User: The target is an SRPBCC domain-containing protein from Pseudomonadota, and the binder is a nanobody. Both chains are numbered straight through, not by an antibody scheme.
Target sequence: MANNNSFTITHEFHAPVESVFEAWTSTEQLKQWFAPGNFSVIFTKADIKAGGESHYCIASEHGLKVWYKLFYKDFIAPAKLSFTQVYSNENGGIEPHPMIKNFPVEIFTTVMLDEKEGKTTVNLTWEPMNANAEQVTCFIDETFELSQEWGGMFAQLEAFLANS
Starting nanobody: QVQLQESGGGLVQAGGSLRLSCAASGTISIIFLSGWYRQAPGKERELVASINFDGIIKYADSVKGRFTISRDNAKNTVYLQMNSLKPEDTAVYYCAVIVLKPSPLGLERAYWGQGTQVTVSS

A model of the two together, with the target as the first chain:
Amino acid sequence: MANNNSFTITHEFHAPVESVFEAWTSTEQLKQWFAPGNFSVIFTKADIKAGGESHYCIASEHGLKVWYKLFYKDFIAPAKLSFTQVYSNENGGIEPHPMIKNFPVEIFTTVMLDEKEGKTTVNLTWEPMNANAEQVTCFIDETFELSQEWGGMFAQLEAFLANS
Amino acid sequence: QVQLQESGGGLVQAGGSLRLSCAASGTISIIFLSGWYRQAPGKERELVASINFDGIIKYADSVKGRFTISRDNAKNTVYLQMNSLKPEDTAVYYCAVIVLKPSPLGLERAYWGQGTQVTVSS
Repeated sequence: MANNNSFTITHEFHAPVESVFEAWTSTEQLKQWFAPGNFSVIFTKADIKAGGESHYCIASEHGLKVWYKLFYKDFIAPAKLSFTQVYSNENGGIEPHPMIKNFPVEIFTTVMLDEKEGKTTVNLTWEPMNANAEQVTCFIDETFELSQEWGGMFAQLEAFLANS
Repeated sequence: QVQLQESGGGLVQAGGSLRLSCAASGTISIIFLSGWYRQAPGKERELVASINFDGIIKYADSVKGRFTISRDNAKNTVYLQMNSLKPEDTAVYYCAVIVLKPSPLGLERAYWGQGTQVTVSS
């Protein structure tokens, strides 16, 4: 089953696949859309290529931050990007989510892009990795919130692409 | 979930006053920011006034000296006193709050009211 313990969301963008792929792989473009709407994106490292890594946070104006590391796996332009995501601290250490007890620390993300008739469909999957039963349960319990957050971020990406 | 209920809008002649209220209900944790925004026809939504957790207030330049934001923390309610109203203040006024809400992608969330119409006639 594609959704046993994973989250999947699909969105169609009114843009060619190369533009959508670049929005996922350009640091300057990620800063425009790659956080929930009341957060900004701050990179300390961005090496967006197969085998590279990024370290960044999303930050609110009130000083709340969530830190991440991404370890890029597949980098198949313009059709596929995948990476392992971990929650981290500002020094680059791997840590649990700062406030959601038992949320999985390690998430494998796959972004598949397919263009038809000048429009690009993105299929995004989040899959908890190395997670115990309590962590998987916590992940499943958060899938409604994940759908709301990713839906909002995709709307931001669509707005960004329309204005680029 | 947080629900916001605005009230106090209406039709008023230029030079008049209105007081808007925004009552927050539901499961409410820490509110970091409460604010009023407005959107006139054909224009983008703009900040009118905000008050943060520490009581620091911001106003749009166009309303300074005429509008006053205040709050009653016991009632989870924020107010906008609007004096010396002008036709250009005509808009739908929206209440918004930013609350602590841990999630996989963030730690806070904005909630918006449905809006209340303010119409200022000349």
What does the site look like?

Model: It is mostly hydrophobic with polar and acidic spots. Strands offer Ile58, Leu64, Val66 and Trp126; loops add Pro36, Phe39, His62, His97 and Met99; helices bring Leu146, Trp150 and Met153 beside Glu142, Glu145 and Glu149. The nanobody's CDR3 makes most of the starting contacts, with Phe32 of CDR1 on His62 and Leu64. All structures here are modelled, and each verdict is a prediction based on how the modelled interface scores, not a measurement.

User: The starting nanobody is the baseline, then. How does the candidate F32Y/L105G/L107K do, with one mutation in CDR1 and two in CDR3?

Model: Computed binding goes down sharply, so the baseline stays. In it, Leu105 packs against the target's Pro36, Trp126, Glu149 and Trp150, while Leu107 covers Leu64, Val66, Pro98 and Met99. The candidate's pose is too uncertain to read new contacts. Glycine has no side chain to fill Leu105's place, which may contribute, but the three mutations are not separated.

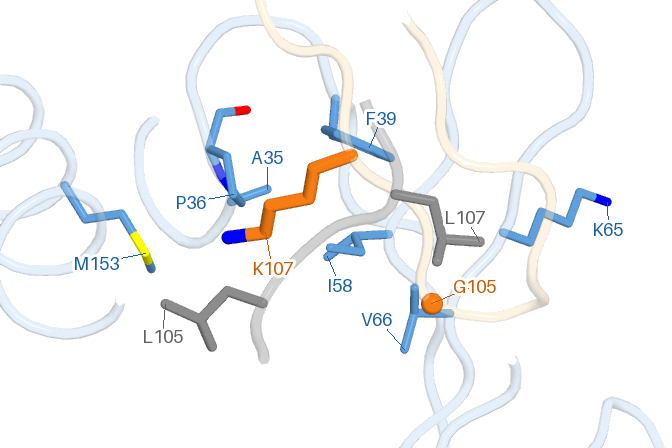
L105G and L107K laid onto the earlier design's pose, near target residues Pro36, Phe39 and Val66; the old side chains are gray, the new ones orange and the target's residues blue. Throughout, dashed lines are the polar contacts of just the one model drawn; the text counts only contacts that most of the models share.

User: What about P102F/P104L/G106L, all in CDR3?

Model: Predicted affinity falls a long way, and the baseline is unchanged. There, Pro102 packs on the target's Met99. Pro104 sits against Phe103, Trp126, Glu142 and Leu146, and its backbone hydrogen-bonds to Tyr68 and Tyr87. Gly106 makes only slight contact. No reliable placement emerges for the replacements. All three are hydrophobic, so lost greasiness does not explain the result.

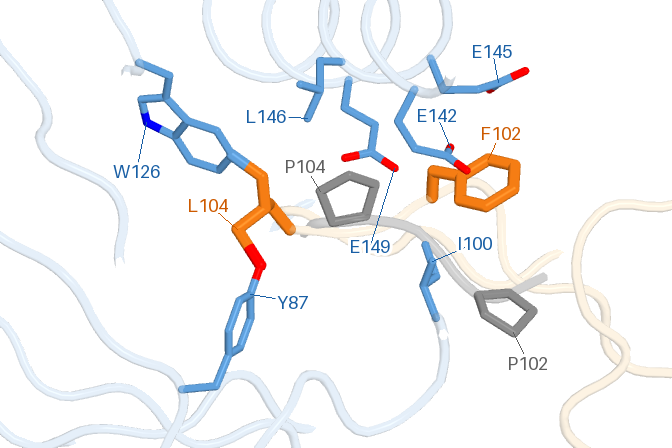
P102F and P104L near target residues Ile100, Trp126 and Leu146.

User: And P104N/E108I?

Model: It is far inferior by the score, so the baseline holds. Glu108 packs on the target's Phe39 and Ser60 and hydrogen-bonds to Ser60 and His62; Pro104 has the contacts just described. The model does not settle on a dependable pose for Asn104 or Ile108. One plausible factor is that isoleucine's side chain cannot form hydrogen bonds as glutamate's does, though P104N may matter as much.

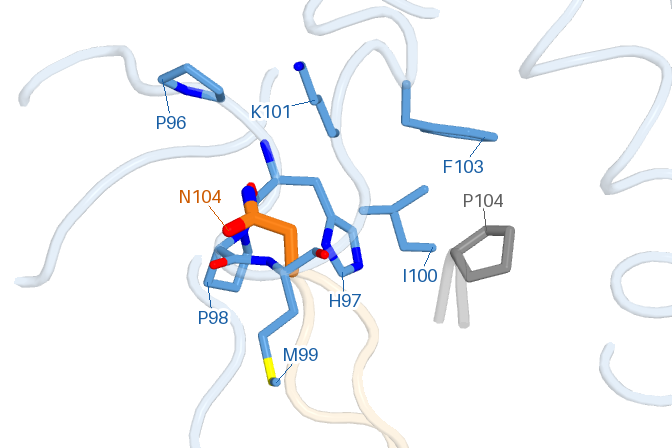
P104N laid onto the earlier design's pose, near target residues His97, Met99 and Phe103.

User: G106N/E108D keeps the negative charge at 108. What happens?

Model: Computed binding drops heavily, and the baseline remains. Gly106 only grazes the target's Phe39, Ile58 and Glu149, so little contact is at stake there. Glu108 has more to lose at Ser60, His62 and Phe39. Aspartate has the same charge on a shorter side chain, so it may not reach as well, but the uncertain pose cannot confirm this.

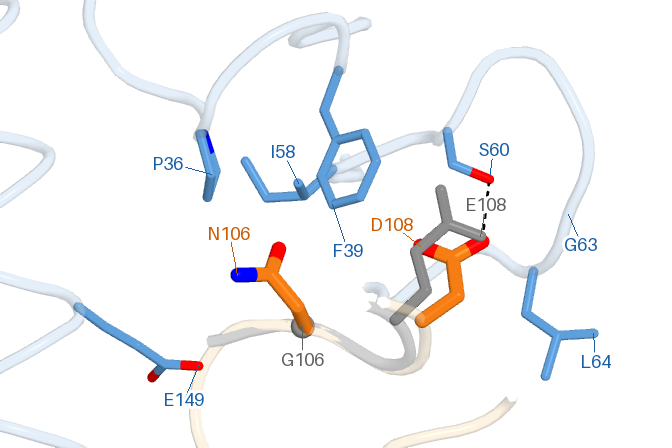
G106N and E108D near target residues Phe39, Ile58 and Ser60.

User: How does L105V/E108Y compare?

Model: Much worse: predicted affinity falls steeply and the baseline stays put. Val105 replaces a leucine packed among the target's Pro36, Trp126 and Trp150, and Tyr108 replaces the glutamate bonded to Ser60 and His62. Valine is smaller than leucine and may fill its place less well. The new contacts cannot be trusted, and the two effects cannot be split.

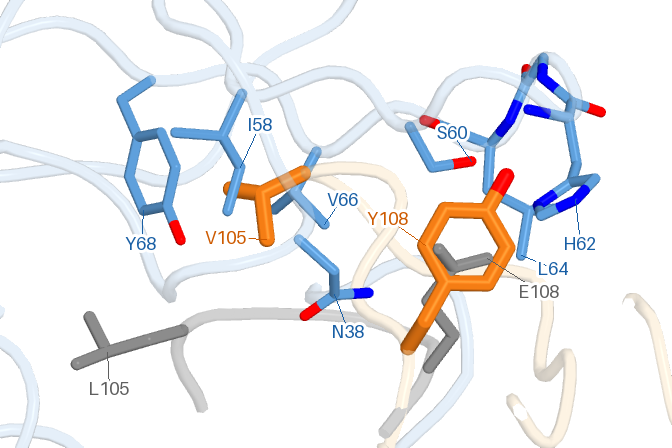
L105V and E108Y laid onto the earlier design's pose, near target residues Ser60, His62 and Val66.

User: Now S103G/E108D.

Model: By the score this candidate is far inferior, and the baseline is kept. Ser103 hydrogen-bonds to the target's Glu149, and its backbone bonds to His97. Glycine has no hydroxyl, so the Glu149 bond probably goes. E108D is present in a second large drop, but neither candidate tests it alone.

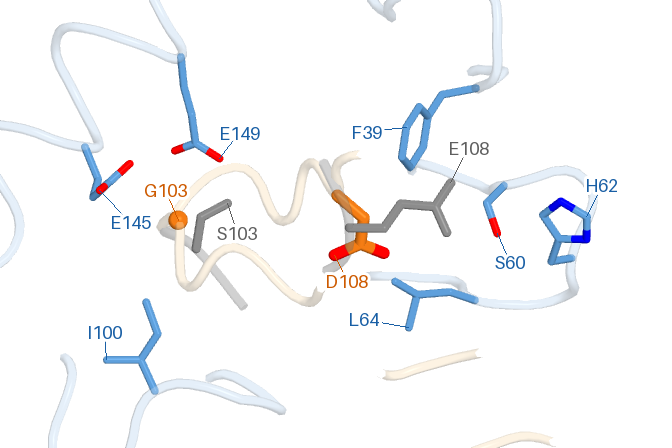
S103G and E108D near target residues Ser60, His62 and Glu149.

User: F32K/G106V/R109N changes three sites at once. Where does it land?

Model: Predicted affinity holds about level, so the baseline is not replaced. Lys32 keeps Leu64 of the target but loses His62. Asn109 makes no steady contact, ending Arg109's salt bridge with Glu145, and Leu105 loses Trp150. Against that, Val106 now packs on Pro36 and Phe39. That added hydrophobic contact may offset the losses.

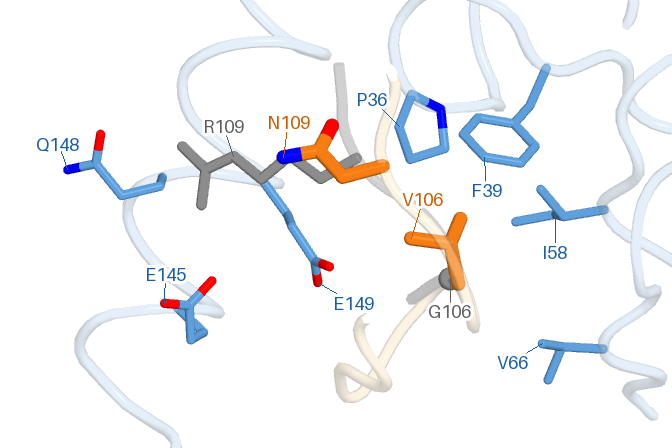
G106V and R109N near target residues Pro36, Phe39 and Glu145.

User: What does L105F/G106P do?

Model: Computed binding goes up, and this candidate becomes the new baseline. Phe105 keeps all of Leu105's contacts, including its backbone bond to the target's Glu149, and adds Met153. Pro106 packs on Phe39, Ile58 and Val66, where glycine made only slight contact. Pro104's backbone trades Tyr87 for His97, and Leu107 lets go of Val66. More hydrophobic surface at 105 and 106 is the likely benefit, shared between them.

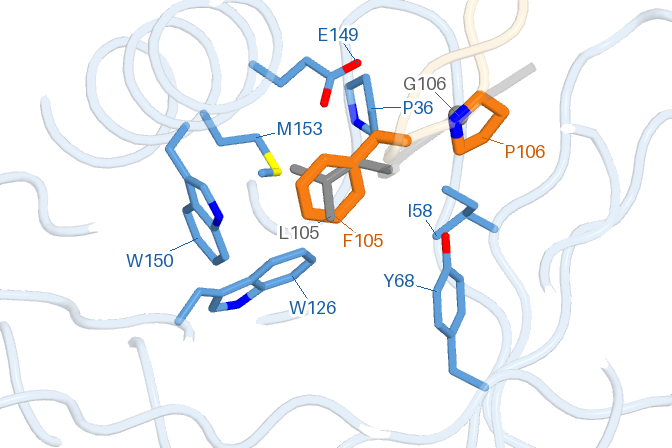
L105F and G106P near target residues Ile58, Trp126 and Met153.

User: On that baseline, how about P102A/S103D/P104K?

Model: Predicted affinity falls sharply; the baseline stands. Ser103 bonds to the target's Glu149, and Pro104 packs on Phe103, Glu142, Leu146 and Glu149. Asp103 puts a negative charge near Glu149, so repulsion is a reasonable suspicion. No clear pose supports it, and the other two mutations may also do harm.

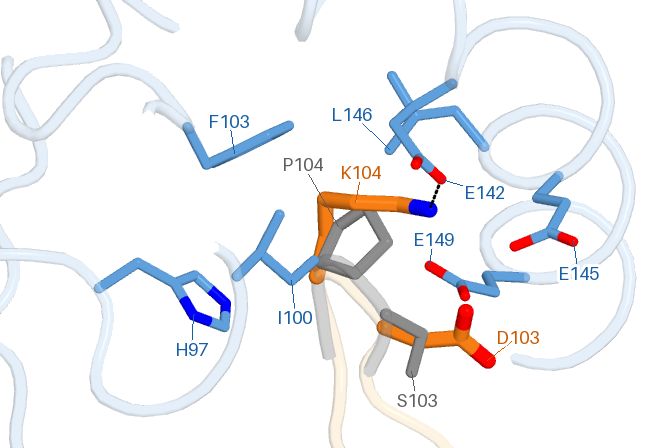
S103D and P104K near target residues His97, Glu142 and Glu149.

User: And L33F/S103T/L107G, one in CDR1 and two in CDR3?

Model: It is superior by the score and becomes the baseline. Leu33 has no steady contact, whereas Phe33 packs on the target's His62. Thr103 keeps the backbone bond to His97 and swaps the Glu149 bond for packing on Glu145. Leu107 was already without steady contact, so glycine gives up little there. Glu108 loses its bonds to Ser60 and His62. The larger, aromatic Phe33 may help, but the gain belongs to the set.

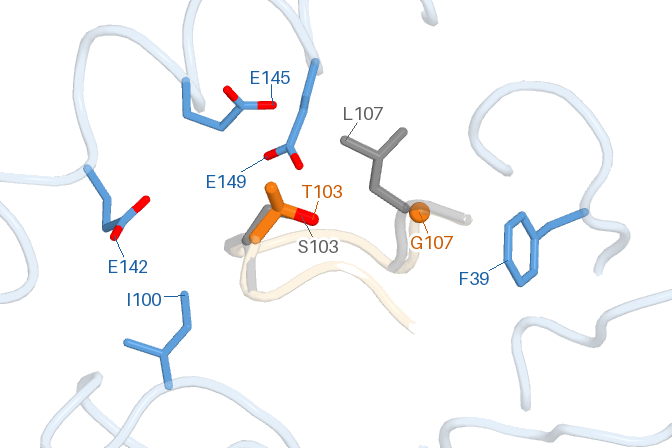
S103T and L107G near target residues Phe39, Glu145 and Glu149.

User: I98V/K101R/P102L looks conservative. What is its result?

Model: Computed binding goes down by a large margin, leaving the baseline in place. Ile98 packs on the target's His62, Pro102 packs on Met99, and Lys101 only skims Met99. The replacements are similar in character and their modelled positions are unreliable, so the contacts do not explain the size of the fall.

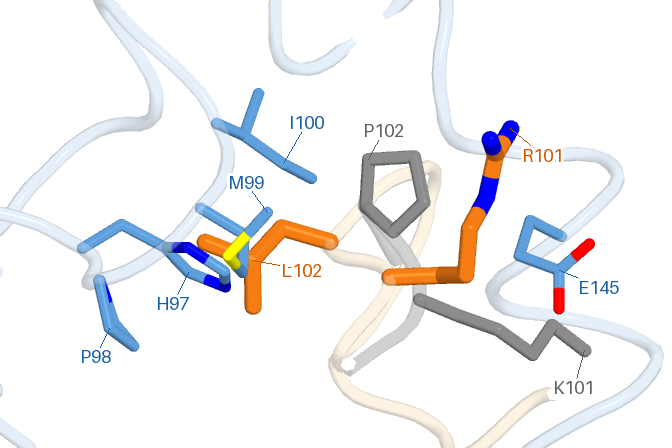
K101R and P102L laid onto the earlier design's pose, near target residues His97, Met99 and Glu145.

User: N52H/I98T/F105S touches CDR2 as well as CDR3. How does it fare?

Model: Far worse in predicted affinity, so the baseline does not change. Ser105 loses the target's Trp126, Trp150 and Met153, keeping Pro36 and hydrogen bonds to Glu149. Thr98 barely reaches His62, though His52 still packs there. The whole pose shifts. Serine is small and polar, a poor substitute for phenylalanine among hydrophobic residues, and that is probably a major part of the loss.

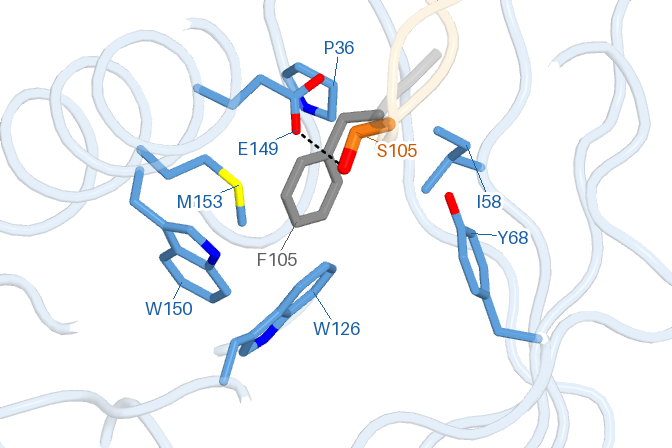
F105S near target residues Trp126, Glu149 and Met153.

User: What if only I98V/P102L are combined?

Model: Inferior by the score, plainly but less drastically, and the baseline stays. Val98 still packs on the target's His62 and Leu102 on Met99. The losses are elsewhere: Ser29 and Ile30 leave Met99, and Phe32 leaves Ser60, while Glu108 gains a bond to His62. The direct contacts do not show why either mutation should hurt.

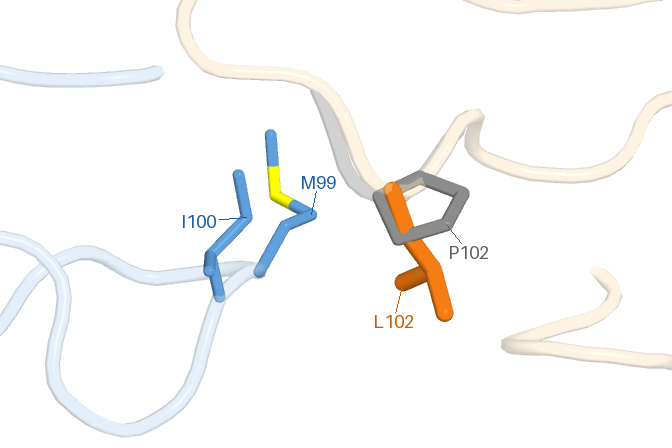
P102L near target residues Met99 and Ile100.

User: Next, P106N/G107F/E108K.

Model: Computed binding collapses, and the baseline is retained. Pro106 packs on the target's Phe39, Ile58 and Val66, and Glu108 bonds to Asn38 and packs on Phe39. Asparagine puts a polar group among hydrophobic residues, a likely mismatch. The model offers no firm pose, and E108K, which reverses a charge, could be just as costly.

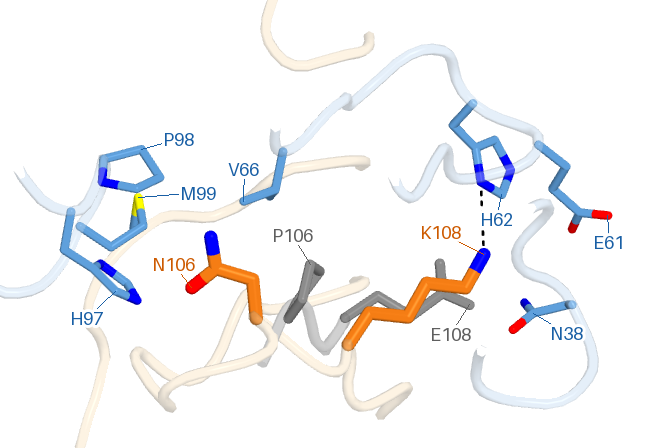
P106N and E108K near target residues Asn38, His62 and Val66.

User: F32W/F105Y/G107L puts larger side chains at 32 and 107 and a hydroxyl at 105. Which way does it go?

Model: Down, by a wide margin, so the baseline is kept. Yet Trp32 gains a hydrogen bond to the backbone of the target's His62, and Tyr105 keeps its packing while adding a bond to Gln85. Leu107 makes only marginal contact. Elsewhere, Asn52 and the backbone of Phe53 lose His62. Those losses may count, but the contacts as a whole do not account for so large a fall.

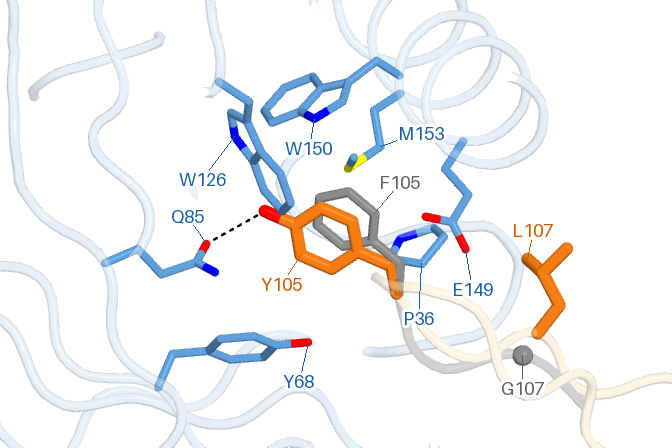
F105Y and G107L near target residues Tyr68, Gln85 and Trp126.

User: And F32L/N52H/F53Y, in CDR1 and CDR2?

Model: Predicted affinity rises, and this is the new baseline. Leu32 keeps the target's His62 and Leu64. His52 adds a hydrogen bond to His62, and Tyr53 packs on His62 as well as Gly63 and Leu64. Asp54 now pairs backbone to backbone with His62 and packs on Gly63. Ile98 and Ser29 lose their contacts. The added polar contact at His62 is a plausible reason, though no single mutation is isolated.

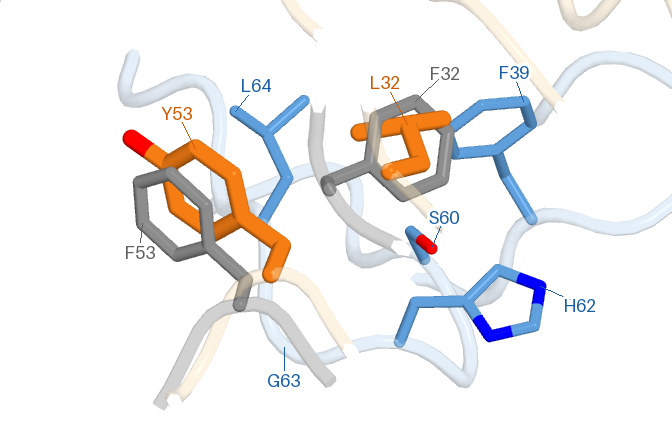
F32L and F53Y near target residues His62, Gly63 and Leu64.

User: What does L32Y/F33L/D54G do to that arrangement?

Model: It is far inferior by the score, so the baseline stands. Tyr32 gains bonds to the backbone of the target's Gly63 and Leu64 but gives up His62. Leu33 hardly meets His62, and Gly54 has no steady contact. His52 loses His62 entirely, as does the backbone of Tyr53. The smaller side chains at 33 and 54 may weaken the hold on His62.

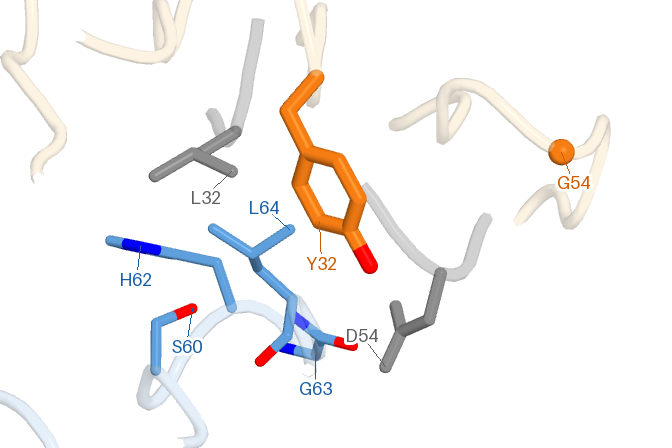
L32Y and D54G near target residues Ser60, His62 and Leu64.

User: Which candidate is the overall best?

Model: The one that introduces F32L/N52H/F53Y, on top of L105F/G106P and L33F/S103T/L107G. Its predicted affinity is far above the starting nanobody's, and its modelled interface is confident.
Best sequence: QVQLQESGGGLVQAGGSLRLSCAASGTISIILFSGWYRQAPGKERELVASIHYDGIIKYADSVKGRFTISRDNAKNTVYLQMNSLKPEDTAVYYCAVIVLKPTPFPGERAYWGQGTQVTVSS

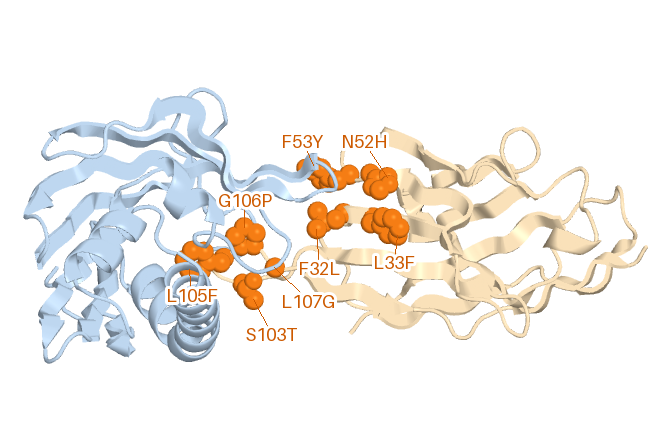
The whole final complex, with the target pale blue, the binder pale orange and the side chains that differ from the start shown as orange spheres.

User: So what does this target want from a binder?

Model: The predictions favor a large hydrophobic side chain at 105, against the target's Trp126, Trp150 and Met153. Phenylalanine does best; glycine, valine, serine and even tyrosine all appear in steep falls. At 106, compact and hydrophobic looks right: proline is in a gain and valine in a level result, while leucine and asparagine are in losses.

Proline is best kept at 104 and 102, since every candidate replacing either one scores worse. Position 103 suits a small hydroxyl side chain, serine or threonine, near Glu149; glycine and aspartate come with large drops. Glutamate should stay at 108, where aspartate, isoleucine, tyrosine and lysine all accompany large drops. Glycine at 107 is in the best design, and lysine, phenylalanine and leucine there are in falls.

Around His62, the favored set is Leu32, Phe33, His52, Tyr53 and Asp54, mixing hydrophobic, aromatic and polar contact. Avoid trimming 33 and 54 together. Because mutations always arrive in groups, these are leanings for each position, not isolated effects, and whether any of these designs really binds is unknown.